# Side-chain replacements in a minibinder for an 8-oxo-dGTP diphosphatase

Target, an alphaproteobacterial 8-oxo-dGTP diphosphatase: MTDRRIVYVSAGVLMQPDRTLLVARRPAGKAMAGLWELPGGKIEVGETPEEALVRELREEIAVTVHPAKASPLTFASHAYDNFHLVMPVFLVRDWDGEPTPREGQELKFVAPGDLHDLDAPEADLPLFDFIRDFDKAGGFA

Starting minibinder, 69 residues: MSEPEKALEKAEEVHQAIKKILETMIEKSEDEEEKQALWVALFIVDVDFNQIAFLLRRIDEEEKRRAQQ

Co-folded model of the target and the binder:
Amino acid sequence: MTDRRIVYVSAGVLMQPDRTLLVARRPAGKAMAGLWELPGGKIEVGETPEEALVRELREEIAVTVHPAKASPLTFASHAYDNFHLVMPVFLVRDWDGEPTPREGQELKFVAPGDLHDLDAPEADLPLFDFIRDFDKAGGFA
Amino acid sequence: MSEPEKALEKAEEVHQAIKKILETMIEKSEDEEEKQALWVALFIVDVDFNQIAFLLRRIDEEEKRRAQQ
Repeated sequence: MTDRRIVYVSAGVLMQPDRTLLVARRPAGKAMAGLWELPGGKIEVGETPEEALVRELREEIAVTVHPAKASPLTFASHAYDNFHLVMPVFLVRDWDGEPTPREGQELKFVAPGDLHDLDAPEADLPLFDFIRDFDKAGGFA
Repeated sequence: MSEPEKALEKAEEVHQAIKKILETMIEKSEDEEEKQALWVALFIVDVDFNQIAFLLRRIDEEEKRRAQQ
């Protein structure tokens, strides 16, 4: 019997004062092309979740975030056949630079209530539910 | 002190105690995969406390609002 390997990913809810958040659409030619997700990526060995988020945001969308400005919001946990995904999700309200696609992705800001209009990976659907419900409860005020 | 406020105070104490233990384990670890898991565990503990605190504060606010009616 083979144990599932755990894969760690950091992701960010980059939220503007009007409570819209940044989503990124995977470019053609990549796995899950055309699906929308939160920006982020794998946590490398030797990195904290915060360090990984900061590195990925700089690389993917040219945004600079101080680690202290990324606050814990929620996490995702999803079992795939070959691995288990654990994904820390941060709230970020303060960053330097304008989000700029560096990897061919499409970027946009959407309201929490519009997240379910997006095609998204199955693992992200509970995250979108949380974000919508947390906003409805006044959690981002 | 209201009951939600008492619960929040205790939750904060437990939260800090767990964080201190996890931080000590991180400091002592020489295994990078173990440290990675511990940093993520620390993140999850913060999330759980934040969500508990959010709910308790809402309950406290609602109780105070009803008492003002």

The site centred on target strand residues Tyr8, Pro72 to Phe75, Pro88 and Phe90. On one side lay the Ile43 to Thr48 loop and Pro49, and on the other a helix bearing Phe130, Phe134 and Ala137. The binder met this surface with its second helix.

All structures and binding changes described here were computed, not measured. Each variant was made from, and compared with, the best design up to that point, called the working design.

## The central strands and the binder's two helices

The F43P, I44V, R58M variant looked like a far worse binder in the prediction. Binder Phe43 had rested against target Pro72, Pro88, Val89 and Phe90, and Ile44 against target Phe75, while Arg58 had only grazed target Ala137. The variant could not be placed reliably. Proline may have disrupted the binding helix, although its effect was not isolated.

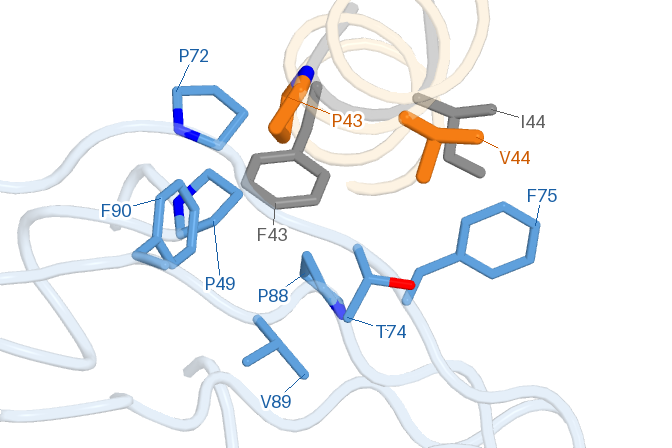
F43P and I44V near target Pro72, Phe75, Pro88 and Phe90, with old side chains gray, new ones orange and target residues blue. Here and below, any dashes link polar atoms that lie close in one sampled model; the text follows the consensus of the predictions, so the two can differ.

There was reason to expect that E13K made binding stronger, and it entered the working design. Position 13, in the binder's first helix, made no lasting target contact as glutamate or lysine. The charge reversal might have acted indirectly, but the contacts did not explain the gain.

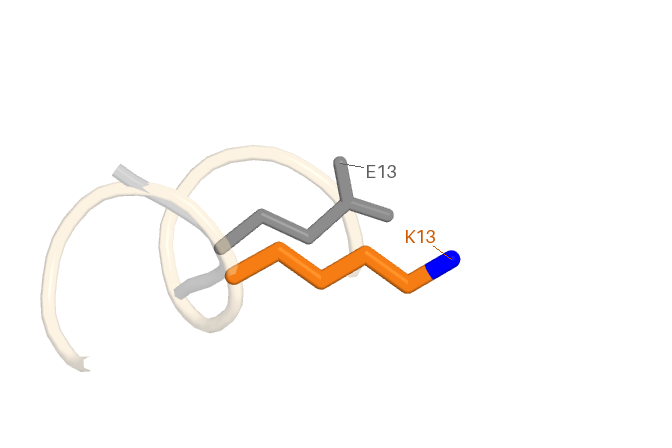
E13K, with no target residue close enough to be drawn.

## Helix 2 from Tyr8 to Phe134 of the target

Given Q36I and Q51N, the variant was expected to fall far short of the working design. Binder Gln36 had lain against target Tyr8 and hydrogen-bonded to the backbone of target Ile43. Isoleucine exchanged that bond for packing on Ile43 and Val45, and kept Tyr8. Binder residue 51 only brushed the target before and after, and binder Phe43 gained target Thr74. These changes did not clearly account for so large a loss.

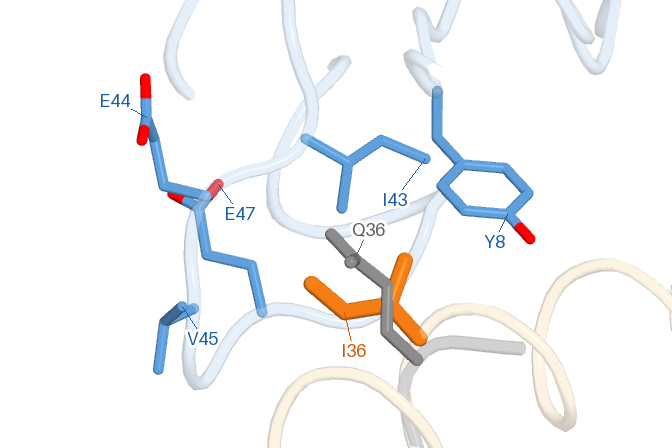
Q36I beside target Tyr8, Ile43 and Val45.

The I44K, F54L variant was modelled as a much poorer binder. Lysine still met target Phe75, as did binder Val40 and Phe43 now, but it brought a charge to a nonpolar contact. Binder Phe54 had covered target Phe134, Ala137, Gly138 and Gly139, whereas leucine reached only Phe134. Either replacement could have been responsible.

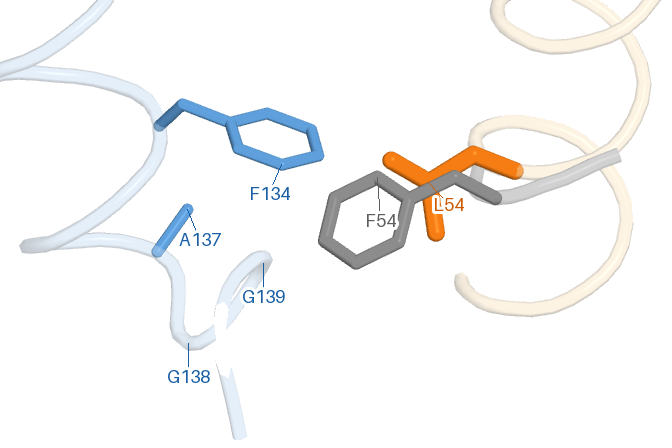
F54L near target Phe134, Ala137, Gly138 and Gly139.

F43Q with F54Y was predicted to make binding much weaker. Binder Gln43 stayed against target Pro72, Pro88 and Phe90 and hydrogen-bonded to the backbone of Thr74 and Val89. Binder Tyr54 kept target Phe134 and Gly139 and bonded to the Ala137 backbone. The new bonds may not have repaid the cost of removing water from polar groups at these largely nonpolar patches.

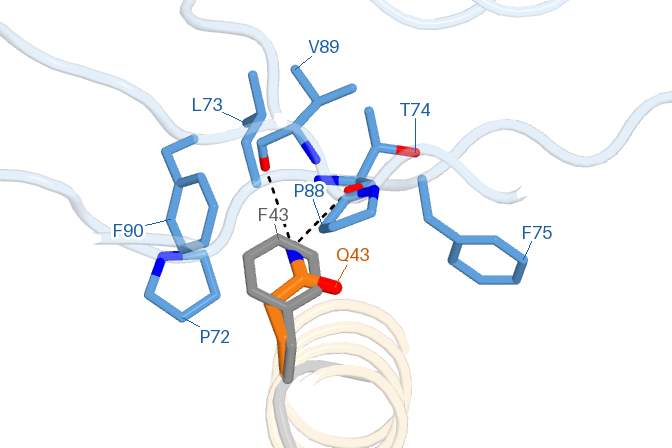
F43Q among target Pro72, Thr74, Pro88, Val89 and Phe90.

With A37G and F43M, the variant was expected to trail the working design. Methionine retained the ring's contacts with target Pro72, Pro88, Val89 and Phe90, and binder residue 37 remained at the fringe of target Tyr8. The contacts thus offered no explanation, though glycine tends to destabilize helices and methionine has more flexibility to lose on binding.

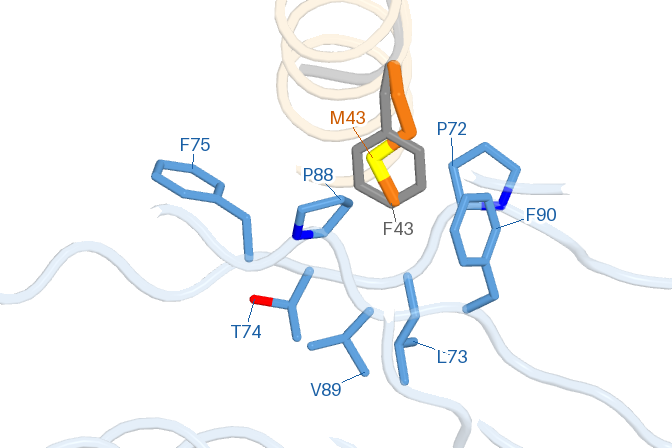
F43M among target Pro72, Pro88, Val89 and Phe90.

The I44W variant looked far worse in its computed binding. Binder Ile44 had leaned on target Phe75, and with tryptophan no dependable complex emerged. Because this replacement stood alone, the loss belonged to position 44, where the indole was probably too bulky.

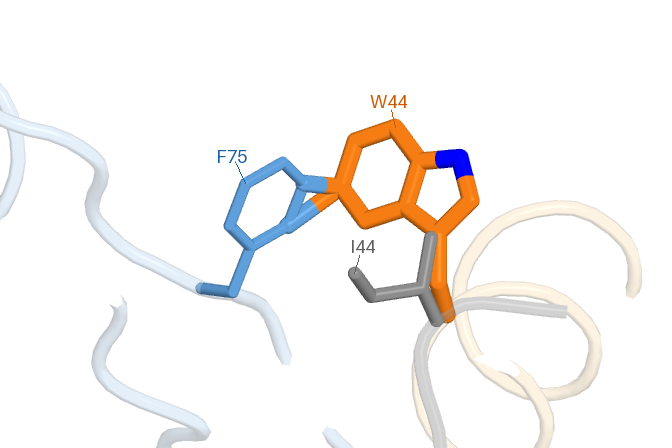
I44W beside target Phe75.

There was reason to expect much weaker binding from A37S with F43L. Binder Ala37 had only skimmed target Tyr8, while Phe43 had occupied the patch around target Pro88. The variant's position on the target was uncertain, so its contacts could not be read. Keeping residue 43 hydrophobic was evidently not sufficient in this pairing.

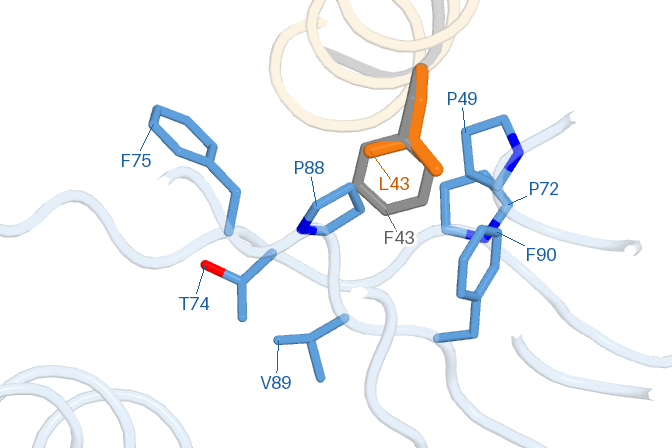
F43L near target Pro72, Pro88, Val89 and Phe90.

## The loop and helix flanking the strands

Given W39R, the variant was expected to roughly equal the working design, and it was not kept. Binder Trp39 had lain over target Thr48 and Pro49, and arginine kept only Thr48. This edge of the site appeared not to need an aromatic ring.

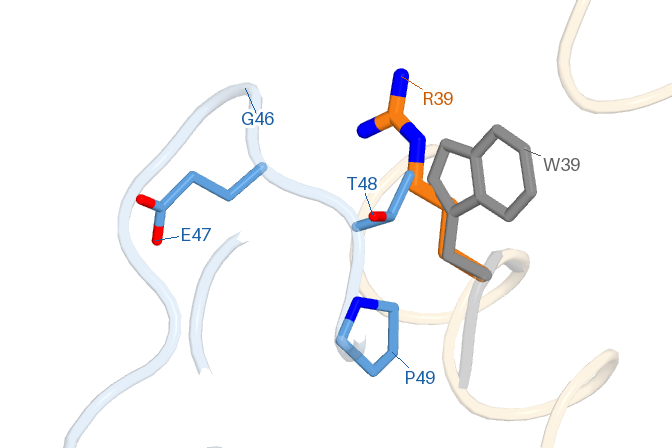
W39R beside target Thr48 and Pro49.

The Q36R, F54I variant was computed to be a worse binder. Binder Arg36 preserved the Tyr8 contact and the hydrogen bond to the target Ile43 backbone, and added packing on Ile43 and Val45. Binder Ile54, however, lost steady contact with the target stretch from Phe134 to Gly139. That loss seemed the likelier cause, though the two replacements were not separated.

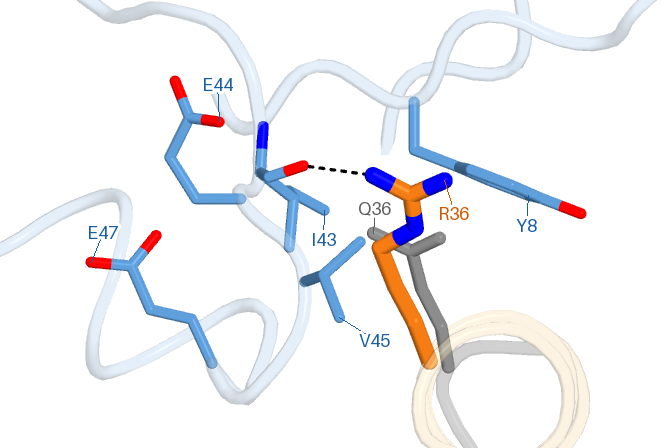
Q36R beside target Tyr8, Ile43 and Val45.

N50M was predicted to weaken binding. Binder Asn50 had hydrogen-bonded to the backbone of target Pro72. Methionine could not make that bond and settled against target Leu73 and Phe134 instead. At this position, a well-placed amide seemed to be worth more than added nonpolar contact.

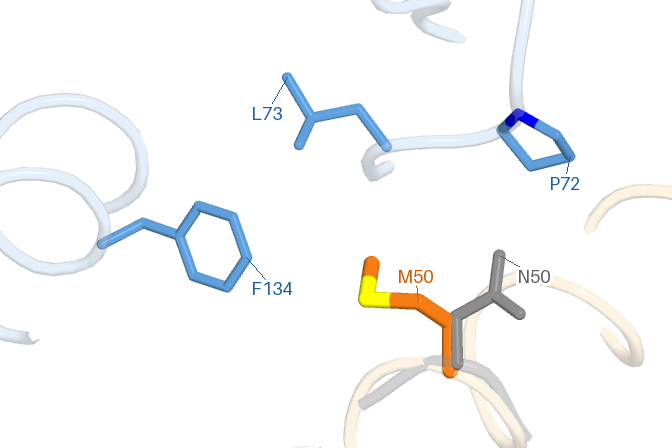
N50M near target Pro72, Leu73 and Phe134.

Given Q36I, W39R and F43V, the variant was expected to surpass the working design, and all three were carried forward. Binder Ile36 again traded the backbone hydrogen bond for packing across target Tyr8, Ile43 and Val45, and binder Ala37 closed on Tyr8. Arg39 lay on target Thr48 and Pro49. Binder Val43 gave up target Val89, kept Pro72, Pro88 and Phe90, and gained Pro49.

The compact valine may have let the helix sit more snugly, but it was never tested alone. W39R had been neutral by itself and Q36I had belonged to a much poorer variant, so the gain could be credited only to the combination.

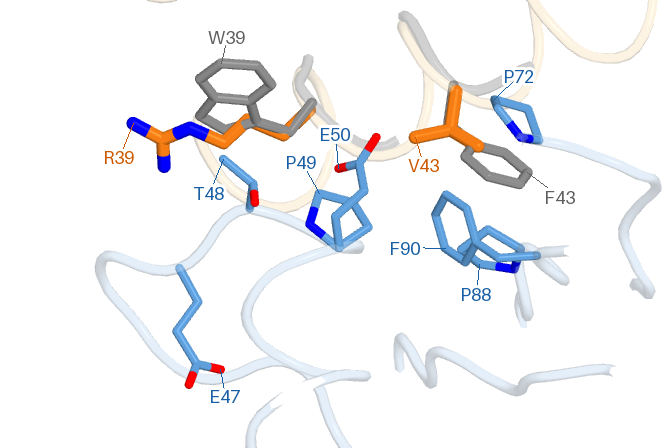
F43V and W39R near target Thr48, Pro49, Pro72, Pro88 and Phe90.

The E32P, F54Q variant looked like a worse binder in the model. Binder residue 32 met target Val45 either way. Glutamine at 54 only grazed target Phe134 and Gly139, where the ring had packed on both and on Ala137. Binder Asn50 also lost its bond to target Pro72, and Gln51 its contact with target Phe130, suggesting that this end of the helix had loosened.

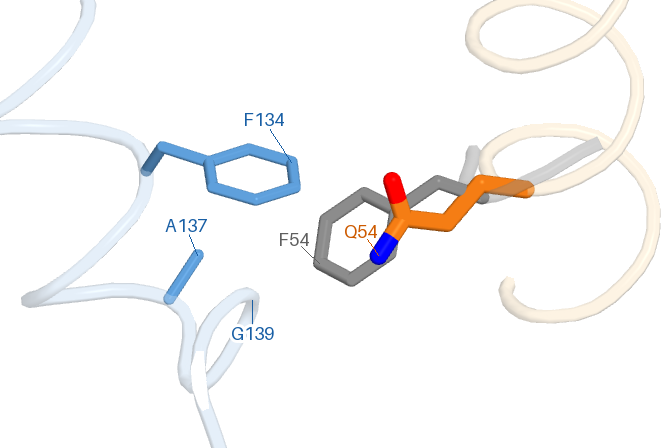
F54Q near target Phe134, Ala137 and Gly139.

## Helix 1 and the strand from Pro72 to Phe75

E5Q was expected to make binding neither stronger nor weaker, and it was set aside. Neither side chain at this position in the binder's first helix held a target contact, consistent with the lack of effect.

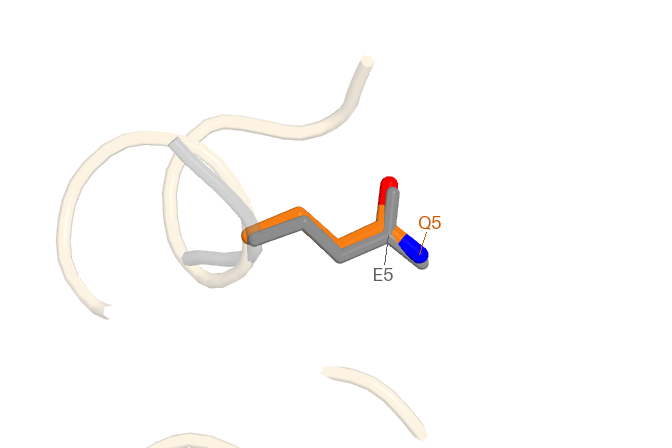
E5Q, with no target residue near enough to be shown.

With A37W, D46K and V47L, predicted binding fell far below that of the working design. Binder Ala37 had contacted target Tyr8, Asp46 target Pro72, and Val47 target Pro72, Leu73 and Thr74. No reliable placement was found for the variant. All three side chains had grown, so crowding was plausible, as was an effect of the charge reversal at 46.

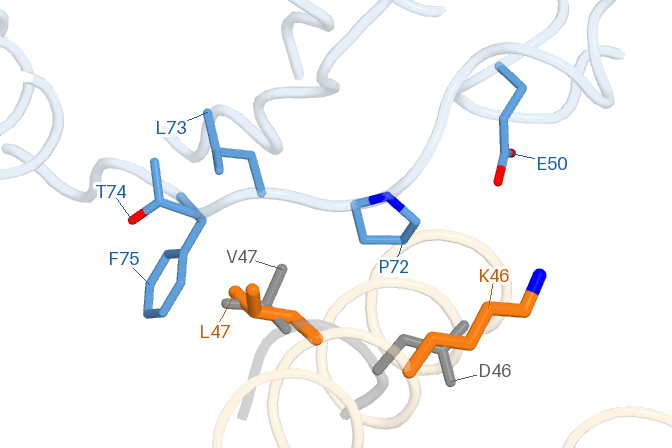
V47L and D46K near target Glu50, Pro72, Leu73 and Thr74.

The E23K variant looked neither better nor worse in predicted binding and was not retained. Binder position 23 had no steady target contact in either form. The benefit computed for E13K therefore did not extend to every such charge reversal in the first helix.

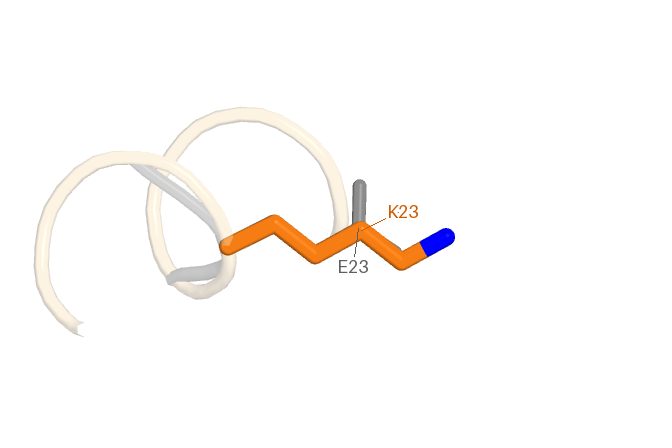
E23K, with no target residue within drawing range.

There was reason to expect that I36W, V47S and N50L together made binding far weaker. Binder Trp36 lay along target Ile43, Glu44 and Val45 and bonded to the Ile43 backbone, but left Tyr8. Binder Ala37 also lost Tyr8, and Glu32 lost target Val45. Ser47 kept valine's partners with a more polar side chain, while Leu50 forfeited the hydrogen bond to target Pro72 and scarcely touched it. The cost could not be divided among these changes.

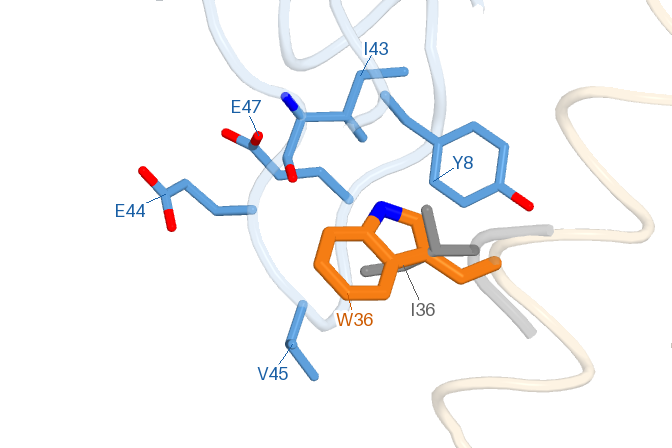
I36W near target Tyr8, Ile43, Glu44 and Val45.

Given V47A and D48I, the variant was expected to outdo the working design, and both were adopted. Binder Ala47 kept the contacts with target Pro72, Leu73 and Thr74, and residue 48 only brushed target Phe75 before and after. The contacts alone did not explain the gain. Alanine may have favored the helix and a close approach to the strand, or removing a charge near Phe75 may have helped.

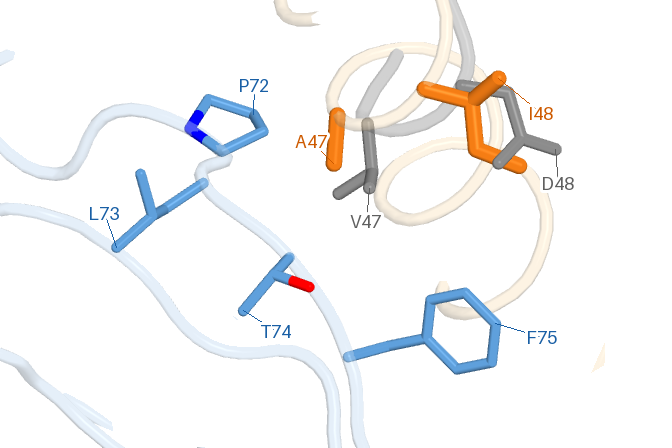
V47A and D48I along target Pro72, Leu73, Thr74 and Phe75.

## The complete interface

The best design overall carried E13K, Q36I, W39R, F43V, V47A and D48I. It was predicted to bind far better than the starting design, and its interface was modelled with confidence. In that model, binder Gln51 and Arg58 also hydrogen-bonded to the backbone of target Leu73 and Ala137, respectively.

Final sequence: MSEPEKALEKAEKVHQAIKKILETMIEKSEDEEEKIALRVALVIVDAIFNQIAFLLRRIDEEEKRRAQQ

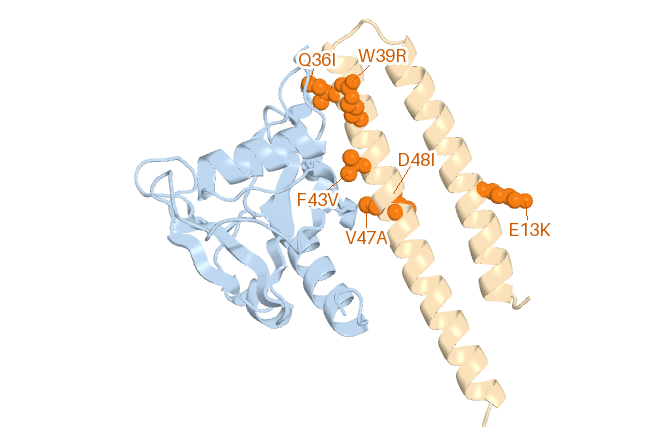
The final complex, with the target pale blue, the binder pale orange and side chains that differ from the start as orange spheres.

The predictions favored a helix presenting compact, nonpolar side chains to the target's strands. These were binder Val43 among target Pro49, Pro72, Pro88 and Phe90, Ile44 on target Phe75, and Ala47 along target Pro72 to Thr74. Binder Ile36, Ala37 and the unvaried Val40 covered target Tyr8. Support for Ile36, Val43, Ala47 and Ile48 came only from combined replacements.

At the flanks, the predictions favored an amide at binder position 50 for the target Pro72 backbone, and phenylalanine at 54 for the surface around target Phe134. Every variant that replaced either fared worse. Binder position 39 tolerated tryptophan or arginine, and Lys13 was favored without a direct contact.

The clearest replacements to avoid in these models were tryptophan at binder position 44 and methionine at 50, each tested alone. Proline or glutamine at 43, lysine at 44 and greater bulk at 37 or 47 appeared only in poorer combinations. Additional hydrogen bonds did not by themselves signal stronger predicted binding.